Design review of a nanobody against bacterial arsenate reductase

The nanobody covered a surface of arsenate reductase made up mainly of two strands, the C-terminal helix and the tail beyond it. Hydrophobic side chains filled the middle, and polar and charged groups lined the rim. All structures and outcomes here were computed, and no affinity was measured.

Target sequence: MKLYGIPNCNTVKKARTWLTKNHIDIPFHDFKKQGVSEELLKAWLKQVNWEKLVNRQGTTWRQLPDEAKAAVCDESSAIRLMLEKSSVIKRPVLEMDGKIILGFDEAIYQTLFRTK

Starting binder: QVQLVESGGGLVQPGGSLRLSCVASGFTYNKKILIAMGWFRQAPGKEREGLSRIFGGKDGFTSYSDSVKGRFTISRDNAKNTVYLQMNSLKPEDTAVYYCARFEVNIVTQRIYDYWGQGTQVTVSS

Co-folded model of the target and the binder:
Amino acid sequence: MKLYGIPNCNTVKKARTWLTKNHIDIPFHDFKKQGVSEELLKAWLKQVNWEKLVNRQGTTWRQLPDEAKAAVCDESSAIRLMLEKSSVIKRPVLEMDGKIILGFDEAIYQTLFRTK
Amino acid sequence: QVQLVESGGGLVQPGGSLRLSCVASGFTYNKKILIAMGWFRQAPGKEREGLSRIFGGKDGFTSYSDSVKGRFTISRDNAKNTVYLQMNSLKPEDTAVYYCARFEVNIVTQRIYDYWGQGTQVTVSS
């Protein structure tokens, strides 16, 4: 079980704070320091559509040239973008039992981990 | 019909041990569903308290509340669709109805579901 993201992101901070408060100690994978592999992205994209994994609401996406945005139209082009600019990846990603949950939703985390 | 059935409760002296079992039936495999199983208890006049959680898959990640950590151990046997709670060093304050629960998250829709057993009584008394 692992949490992926960028540590300074507010949503990632919320998830990590929640996990620590609830005594859930799991490894953190920093996209910026530890990178992102094509193999990892392909494994995730077997479960979720690339349109859900690419954060098109974030600053990194919005700052792309229109031509670059238009070029992202399938899984292959989405992978290339995420490898080049890992900050477009929706975060945090909670991975457990080979499955992923995108973003932080306290109700989902409580459902999975709740001890109280 | 989905069902969780707890067993193994009863009367035990302080310092004793019990092993609770929770058998799950009627659930269908779905690779898009993330599953966690857990044990909870509710003593008279108190709110329900979560005790332990175990996740599916090979790593079998577990967690414990501070009140039972080191005394209680959660485990599972996937072949029997059964989750266990080994309770050691029991105290009178462990007296409660113990519940098994199954939690499901659909990874596509992010909908959540929970299922609960009917509970088994544990009484720790001299």

Numbering is sequential along each chain and follows no antibody scheme. Each candidate was made from the best design so far, called the parent, and its changes were carried forward only if it replaced that parent.

1. Val105 to Ser, in the binder's CDR3, had a strongly unfavorable predicted effect on binding. Valine had rested against Ile108 and Leu112 of the target's helix, whereas the serine variant could not be placed reliably. A small hydroxyl-bearing side chain probably made a poor partner for this hydrophobic patch.

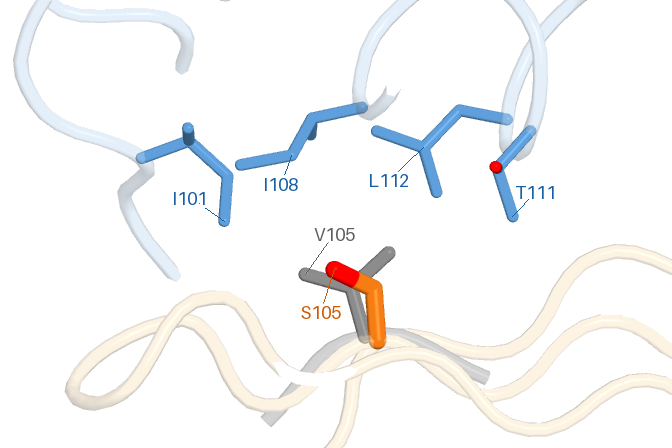
Val105 to Ser is laid onto the parent's pose, with the old side chain gray, the new one orange, and target Ile101, Ile108, Thr111 and Leu112 blue. Only one of the repeated predictions is pictured each time, with dashes for its possible hydrogen bonds; some don't hold up in repeat predictions, and the text doesn't count them.

2. Against the parent, Gln110 to Arg in CDR3 was predicted to make a better binder. Arginine kept glutamine's contact with target Ile108 and added a salt bridge to target Asp105 and a hydrogen bond to the backbone of target Leu102. Its reach and charge plausibly explained the gain, and this candidate became the parent.

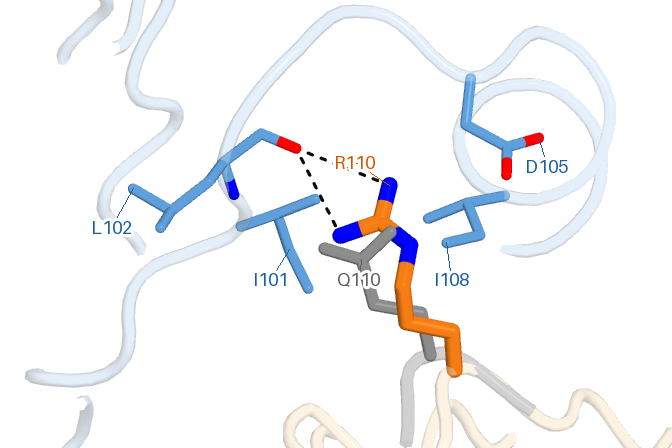
Gln110 to Arg is shown with target Ile101, Leu102, Asp105 and Ile108.

3. With Phe103 to Leu and Arg110 to Lys, both in CDR3, the binder gripped the target less tightly in the model. Leu103 kept target Thr111 but lost Arg114, while Lys110 kept the bond to target Leu102 but lost the salt bridge. Framework contacts also shifted, and neither change could be blamed alone.

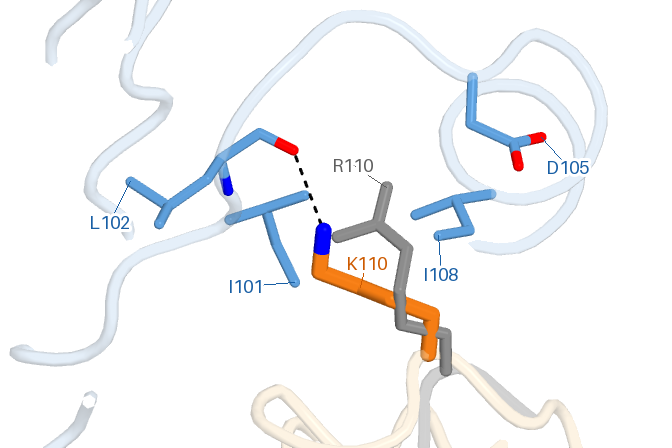
Arg110 to Lys is shown with target Ile101, Leu102, Asp105 and Ile108.

4. Taken together, Asp59 to Ile and Phe61 to Ser in CDR2 appeared neutral for predicted binding. Asp59 had only grazed target Met1, and isoleucine found no lasting partner. Serine gave up most of the ring's packing against target Met1 and Ile26. The contacts did not explain why that loss was tolerated.

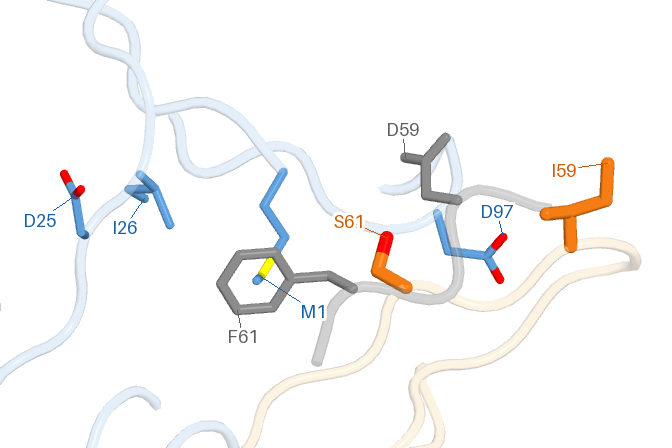
Phe61 to Ser and Asp59 to Ile are shown with target Met1, Asp25, Ile26 and Asp97.

5. Ile107 to Met and Tyr113 to Thr were made in CDR3, and predicted affinity was maintained. Methionine preserved the packing against target Lys99 and Ile101 and also reached Gln47 and Ile100, while binder position 113 lost a marginal contact with target Thr111. One hydrophobic side chain seemed to stand in for another.

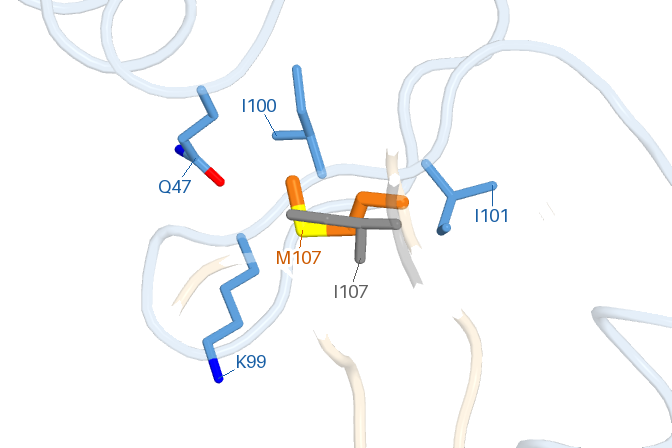
Ile107 to Met is shown with target Gln47, Lys99, Ile100 and Ile101.

6. Under Lys31 to Pro in CDR1, the modelled interface became neither stronger nor weaker. Both residues merely brushed target Lys99, which suggested that neither charge nor backbone freedom mattered much at this peripheral position.

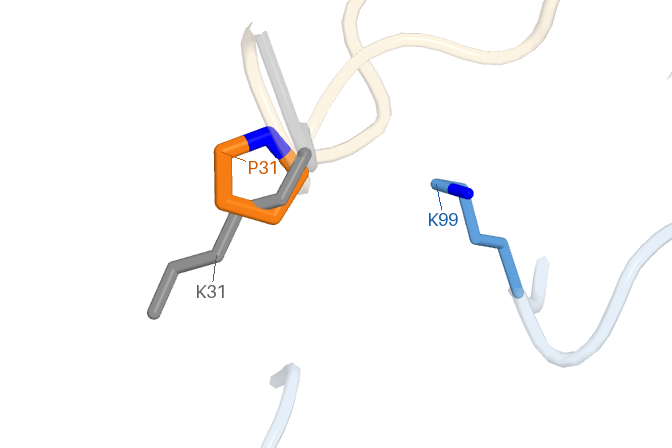
Lys31 to Pro is shown with target Lys99.

7. Lys31 to Pro with Phe55 to Val, in CDR2, had a favorable predicted effect on binding. Valine kept target Met96 and Leu112 but let go of Met1 and Phe113, while binder Phe61 gained target Ile24 and Phe113. Since proline alone had been neutral, valine was the likely cause, perhaps by leaving the neighboring ring room to settle. Both changes passed into the new parent.

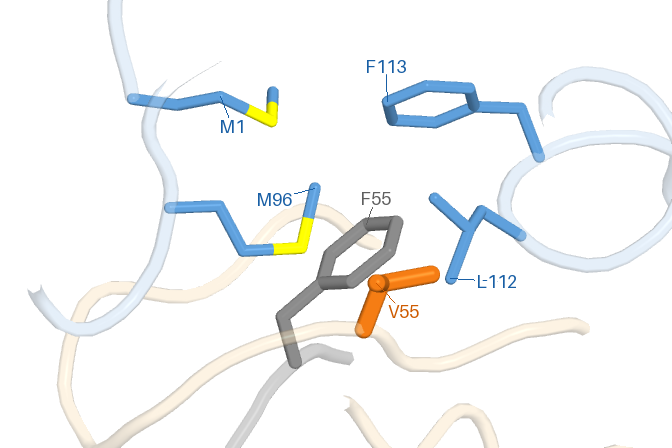
Phe55 to Val is shown with target Met1, Met96, Leu112 and Phe113.

8. Against that parent, Tyr29 to Trp in CDR1 was predicted to leave binding about the same. Tyrosine had scarcely reached target Lys99, and tryptophan made no consistent contact. The larger ring apparently had nothing to cover this far out.

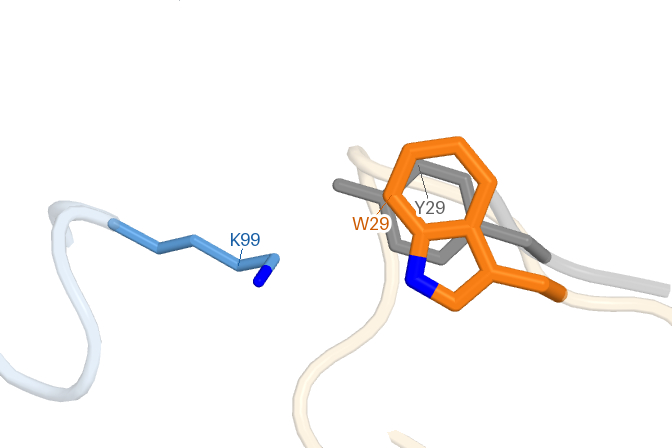
Tyr29 to Trp is shown with target Lys99.

9. The Arg53 to Thr form of the binder was predicted to hold the target less tightly. From CDR2, arginine had hydrogen-bonded to the backbone of target Thr111 and Arg114 and leaned on Phe113. Threonine only skimmed the end of the helix and the tail, so it probably surrendered these interactions without supplying packing in return.

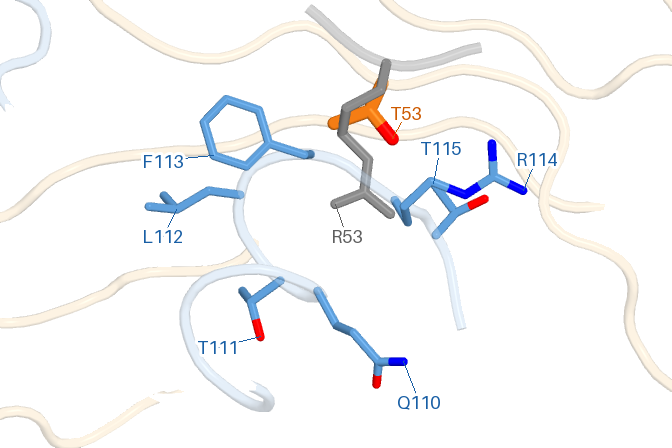
Arg53 to Thr is shown with the target stretch from Gln110 through Thr115.

10. As a pair, Pro31 to Lys in CDR1 and Gly57 to Asn in CDR2 appeared neutral for computed binding. Position 31 stayed at the fringe, near target Lys99. Position 57 bonded to target Asp97 through its backbone, which asparagine could also do. An added bond from the backbone of binder Lys58 to the same aspartate brought no evident benefit.

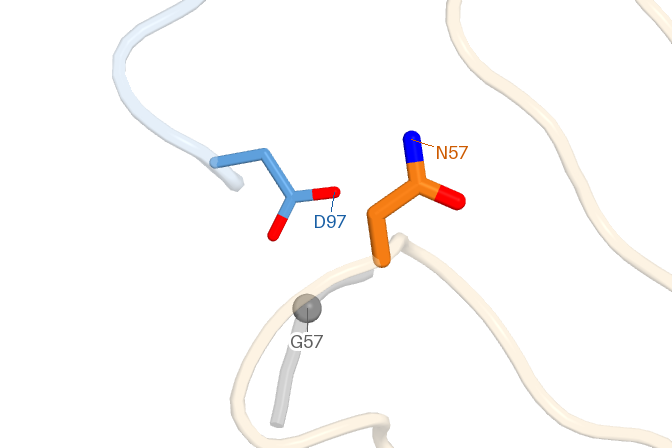
Gly57 to Asn is shown with target Asp97.

11. Arg53 to Ile in CDR2 was combined with Arg110 to His in CDR3, and predicted affinity improved. Both arginines' hydrogen bonds disappeared, as did the salt bridge to target Asp105. Ile53 lay against target Thr115, and His110 stayed on target Ile108. Binder Phe61 gained target Met96, and framework Ser63 moved its hydrogen bond from target Thr115 to the backbone of Phe113. Packing with less charge to bury may have outweighed the lost bonds, though neither change was tested alone. This candidate became the parent.

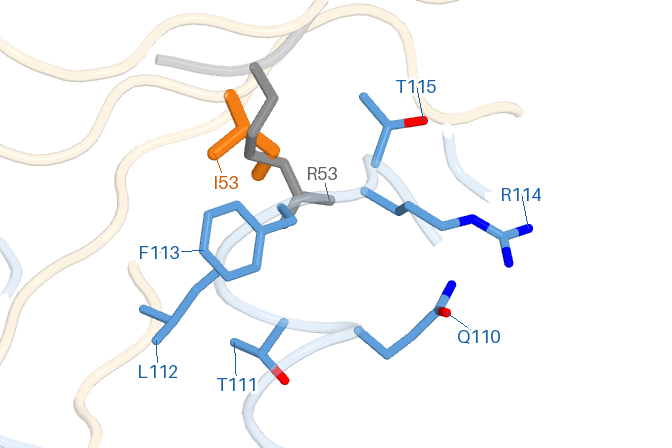
Arg53 to Ile is shown with the target stretch from Gln110 through Thr115.

12. Under Val105 to Tyr in CDR3, the modelled interface became much weaker. Tyrosine kept target Ile108 and Leu112 and reached Ile101. However, binder Leu34 lost target Leu112, binder Ile107 lost target Ile101, and binder His110 lost target Ile108. The bulky ring seemed to crowd its neighbors off the hydrophobic center.

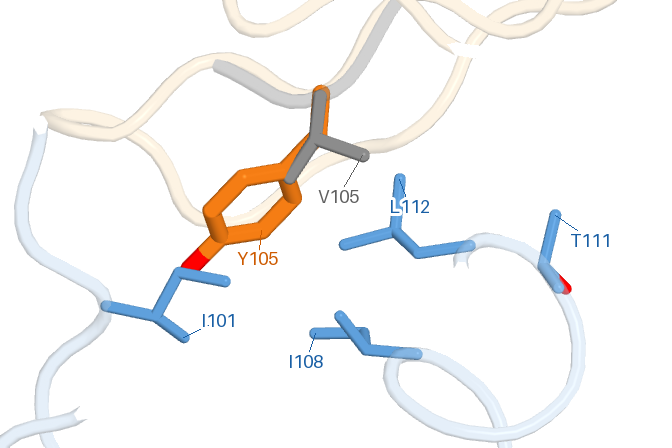
Val105 to Tyr is shown with target Ile101, Ile108, Thr111 and Leu112.

13. Lys32 to Asn in CDR1 with Val108 to Ile in CDR3 had essentially no predicted effect on binding. Asparagine dropped lysine's hydrogen bonds to the backbone of target Lys46 and Gln47, and isoleucine, like valine, made only glancing contacts around target Gln47 and Lys52. Bonds at the rim may have been worth little because water could replace them.

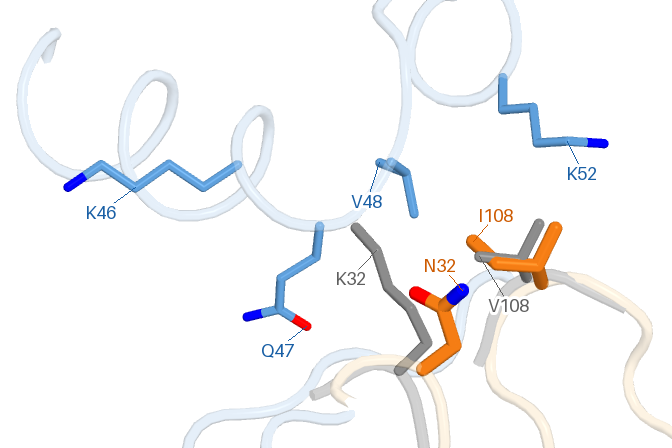
Lys32 to Asn and Val108 to Ile are shown with target Lys46, Gln47, Val48 and Lys52.

14. Against the parent, Val55 to Met in CDR2 with His110 to Met in CDR3 was predicted to make a far poorer binder. Met55 still met target Met96 and Leu112, and Met110 touched target Ile101 as well as Ile108. Nearby, binder Phe61 lost target Met96, and binder Ile53 moved from target Thr115 to Arg114. These modest shifts did not readily explain so large a drop or show which change caused it.

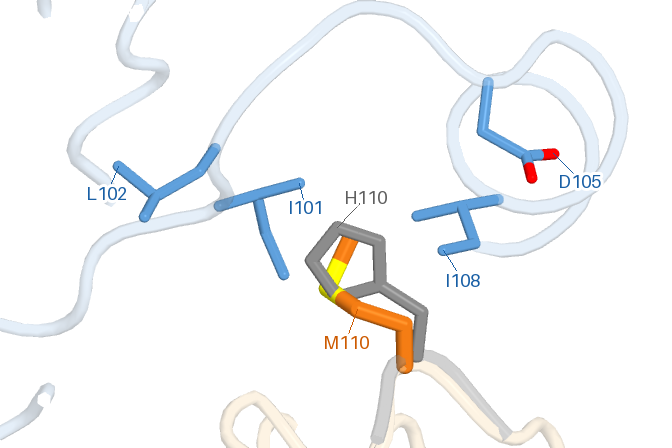
His110 to Met is shown with target Ile101, Leu102, Asp105 and Ile108.

15. With Ile107 to Leu and Ile112 to Thr in CDR3, the binder's predicted grip was much looser. Leu107 lost target Gln47, and Thr112 kept target Thr111 but lost Ala107 and Ile108. The binder shifted on the target, and its Lys32 lost its hydrogen bonds. Reduced hydrophobic cover on the helix was a plausible cause, although leucine's different branching could have contributed.

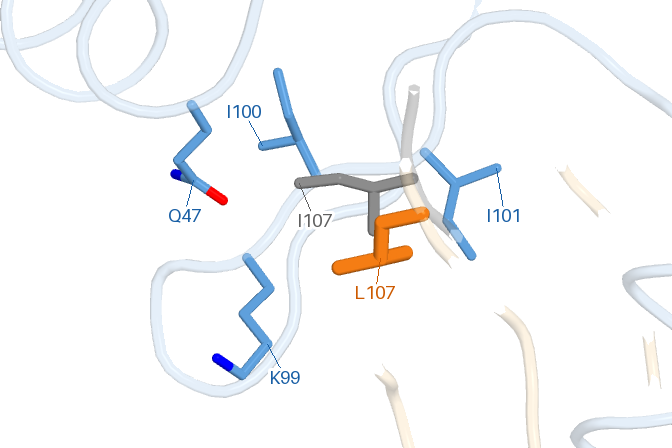
Ile107 to Leu is shown with target Gln47, Lys99, Ile100 and Ile101.

16. Taken together, Leu34 to Asp in CDR1 and His110 to Ile in CDR3 appeared to disfavor predicted binding heavily. Leucine had nestled among target Met96, Lys99, Ile101 and Leu112, and histidine against target Ile108. No dependable complex emerged for the variant. Burying a carboxylate in leucine's largely nonpolar site was a likely penalty, but its share could not be separated from that of the other change.

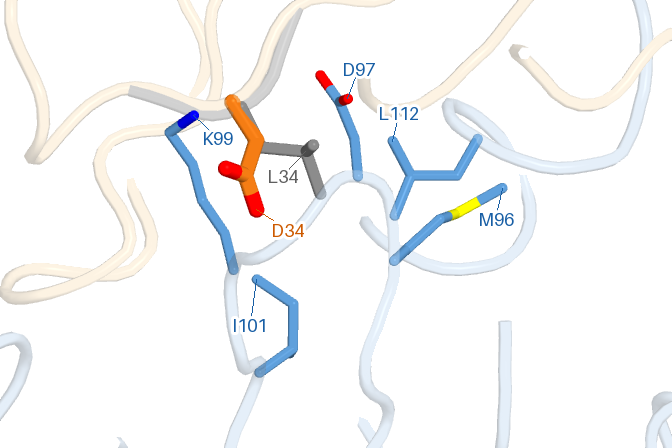
Leu34 to Asp is laid onto the parent's pose with target Met96, Asp97, Lys99, Ile101 and Leu112.

17. Ile33 to Leu in CDR1 was paired with Phe103 to Tyr in CDR3, and expected affinity held steady. Position 33 remained only just in reach of target Lys99. Tyrosine kept target Thr111 and added packing and a hydrogen bond with target Arg114, perhaps too exposed to contribute much.

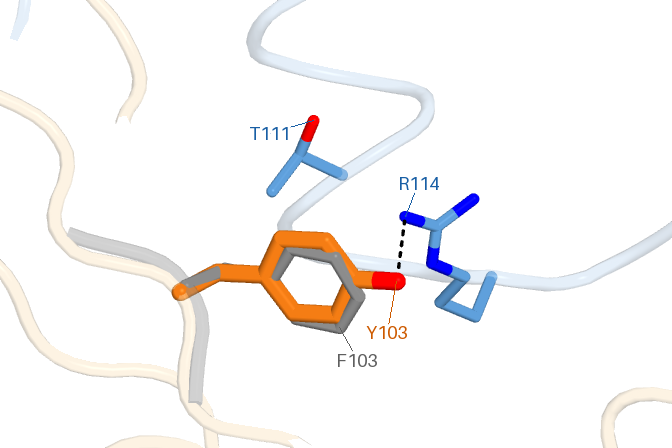
Phe103 to Tyr is shown with target Thr111 and Arg114.

18. Under Phe61 to Ile in CDR2 and Ile112 to Trp in CDR3, the predicted interface became far weaker. Phe61 had covered target Met1, Ile24, Met96 and Phe113, and Ile112 had fitted against target Ala107, Ile108 and Thr111. The variant's position on the target was left uncertain. Tryptophan may have been too large for the helix face, though losing the ring at 61 could also have mattered.

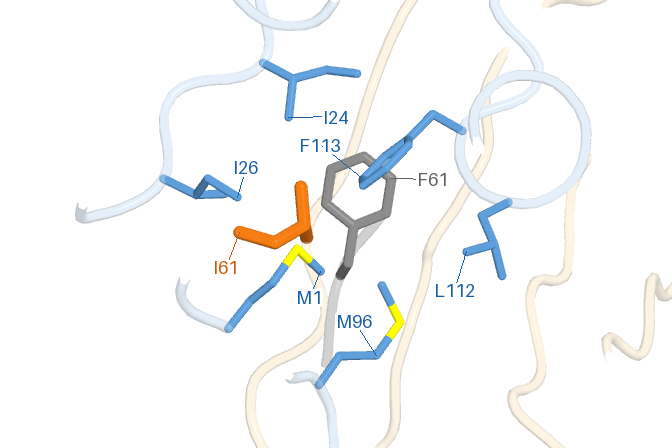
Phe61 to Ile is shown with target Met1, Ile24, Ile26, Met96, Leu112 and Phe113.

The best design overall was candidate 11, which differed from the start by Lys31 to Pro, Arg53 to Ile, Phe55 to Val and Gln110 to His. It was predicted to bind far better than the start, with a confidently modelled interface.

Final binder: QVQLVESGGGLVQPGGSLRLSCVASGFTYNPKILIAMGWFRQAPGKEREGLSIIVGGKDGFTSYSDSVKGRFTISRDNAKNTVYLQMNSLKPEDTAVYYCARFEVNIVTHRIYDYWGQGTQVTVSS

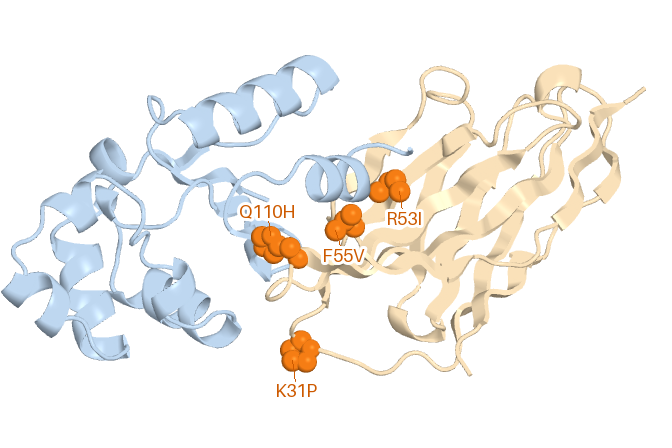
The whole final complex is shown with the target pale blue, the binder pale orange and the side chains that differ from the start as orange spheres.

The predictions favored a binder that covered target Met96, Ile101, Ile108 and Leu112 with compact aliphatic side chains. Binder Leu34, Val55, Val105, Ile107 and Ile112 carried this core. Position 105 gave the clearest lesson, since valine far outperformed both a small polar residue and a large aromatic one. Valine also seemed preferable to phenylalanine at 55, and methionine was tolerated at 107. Aspartate at 34, methionine at 55, leucine at 107, and threonine or tryptophan at 112 all warranted caution, although each fared badly only in the company of a second change.

Around that core, the predictions favored binder Ile53 against the target's tail together with His110 on its helix. Arginine at 110 beat glutamine, but its salt bridge proved dispensable, and lysine, methionine and isoleucine there appeared only in poorer pairs. Threonine at 53 was one to avoid. Binder position 103 accepted either phenylalanine or tyrosine, and Phe61 packed broadly in the final design, though an earlier parent had tolerated serine there. Changes at binder positions 29, 31 to 33, 57, 59 and 108 made little apparent difference, so the predictions favored a close hydrophobic fit at the center over extra hydrogen bonds at the rim.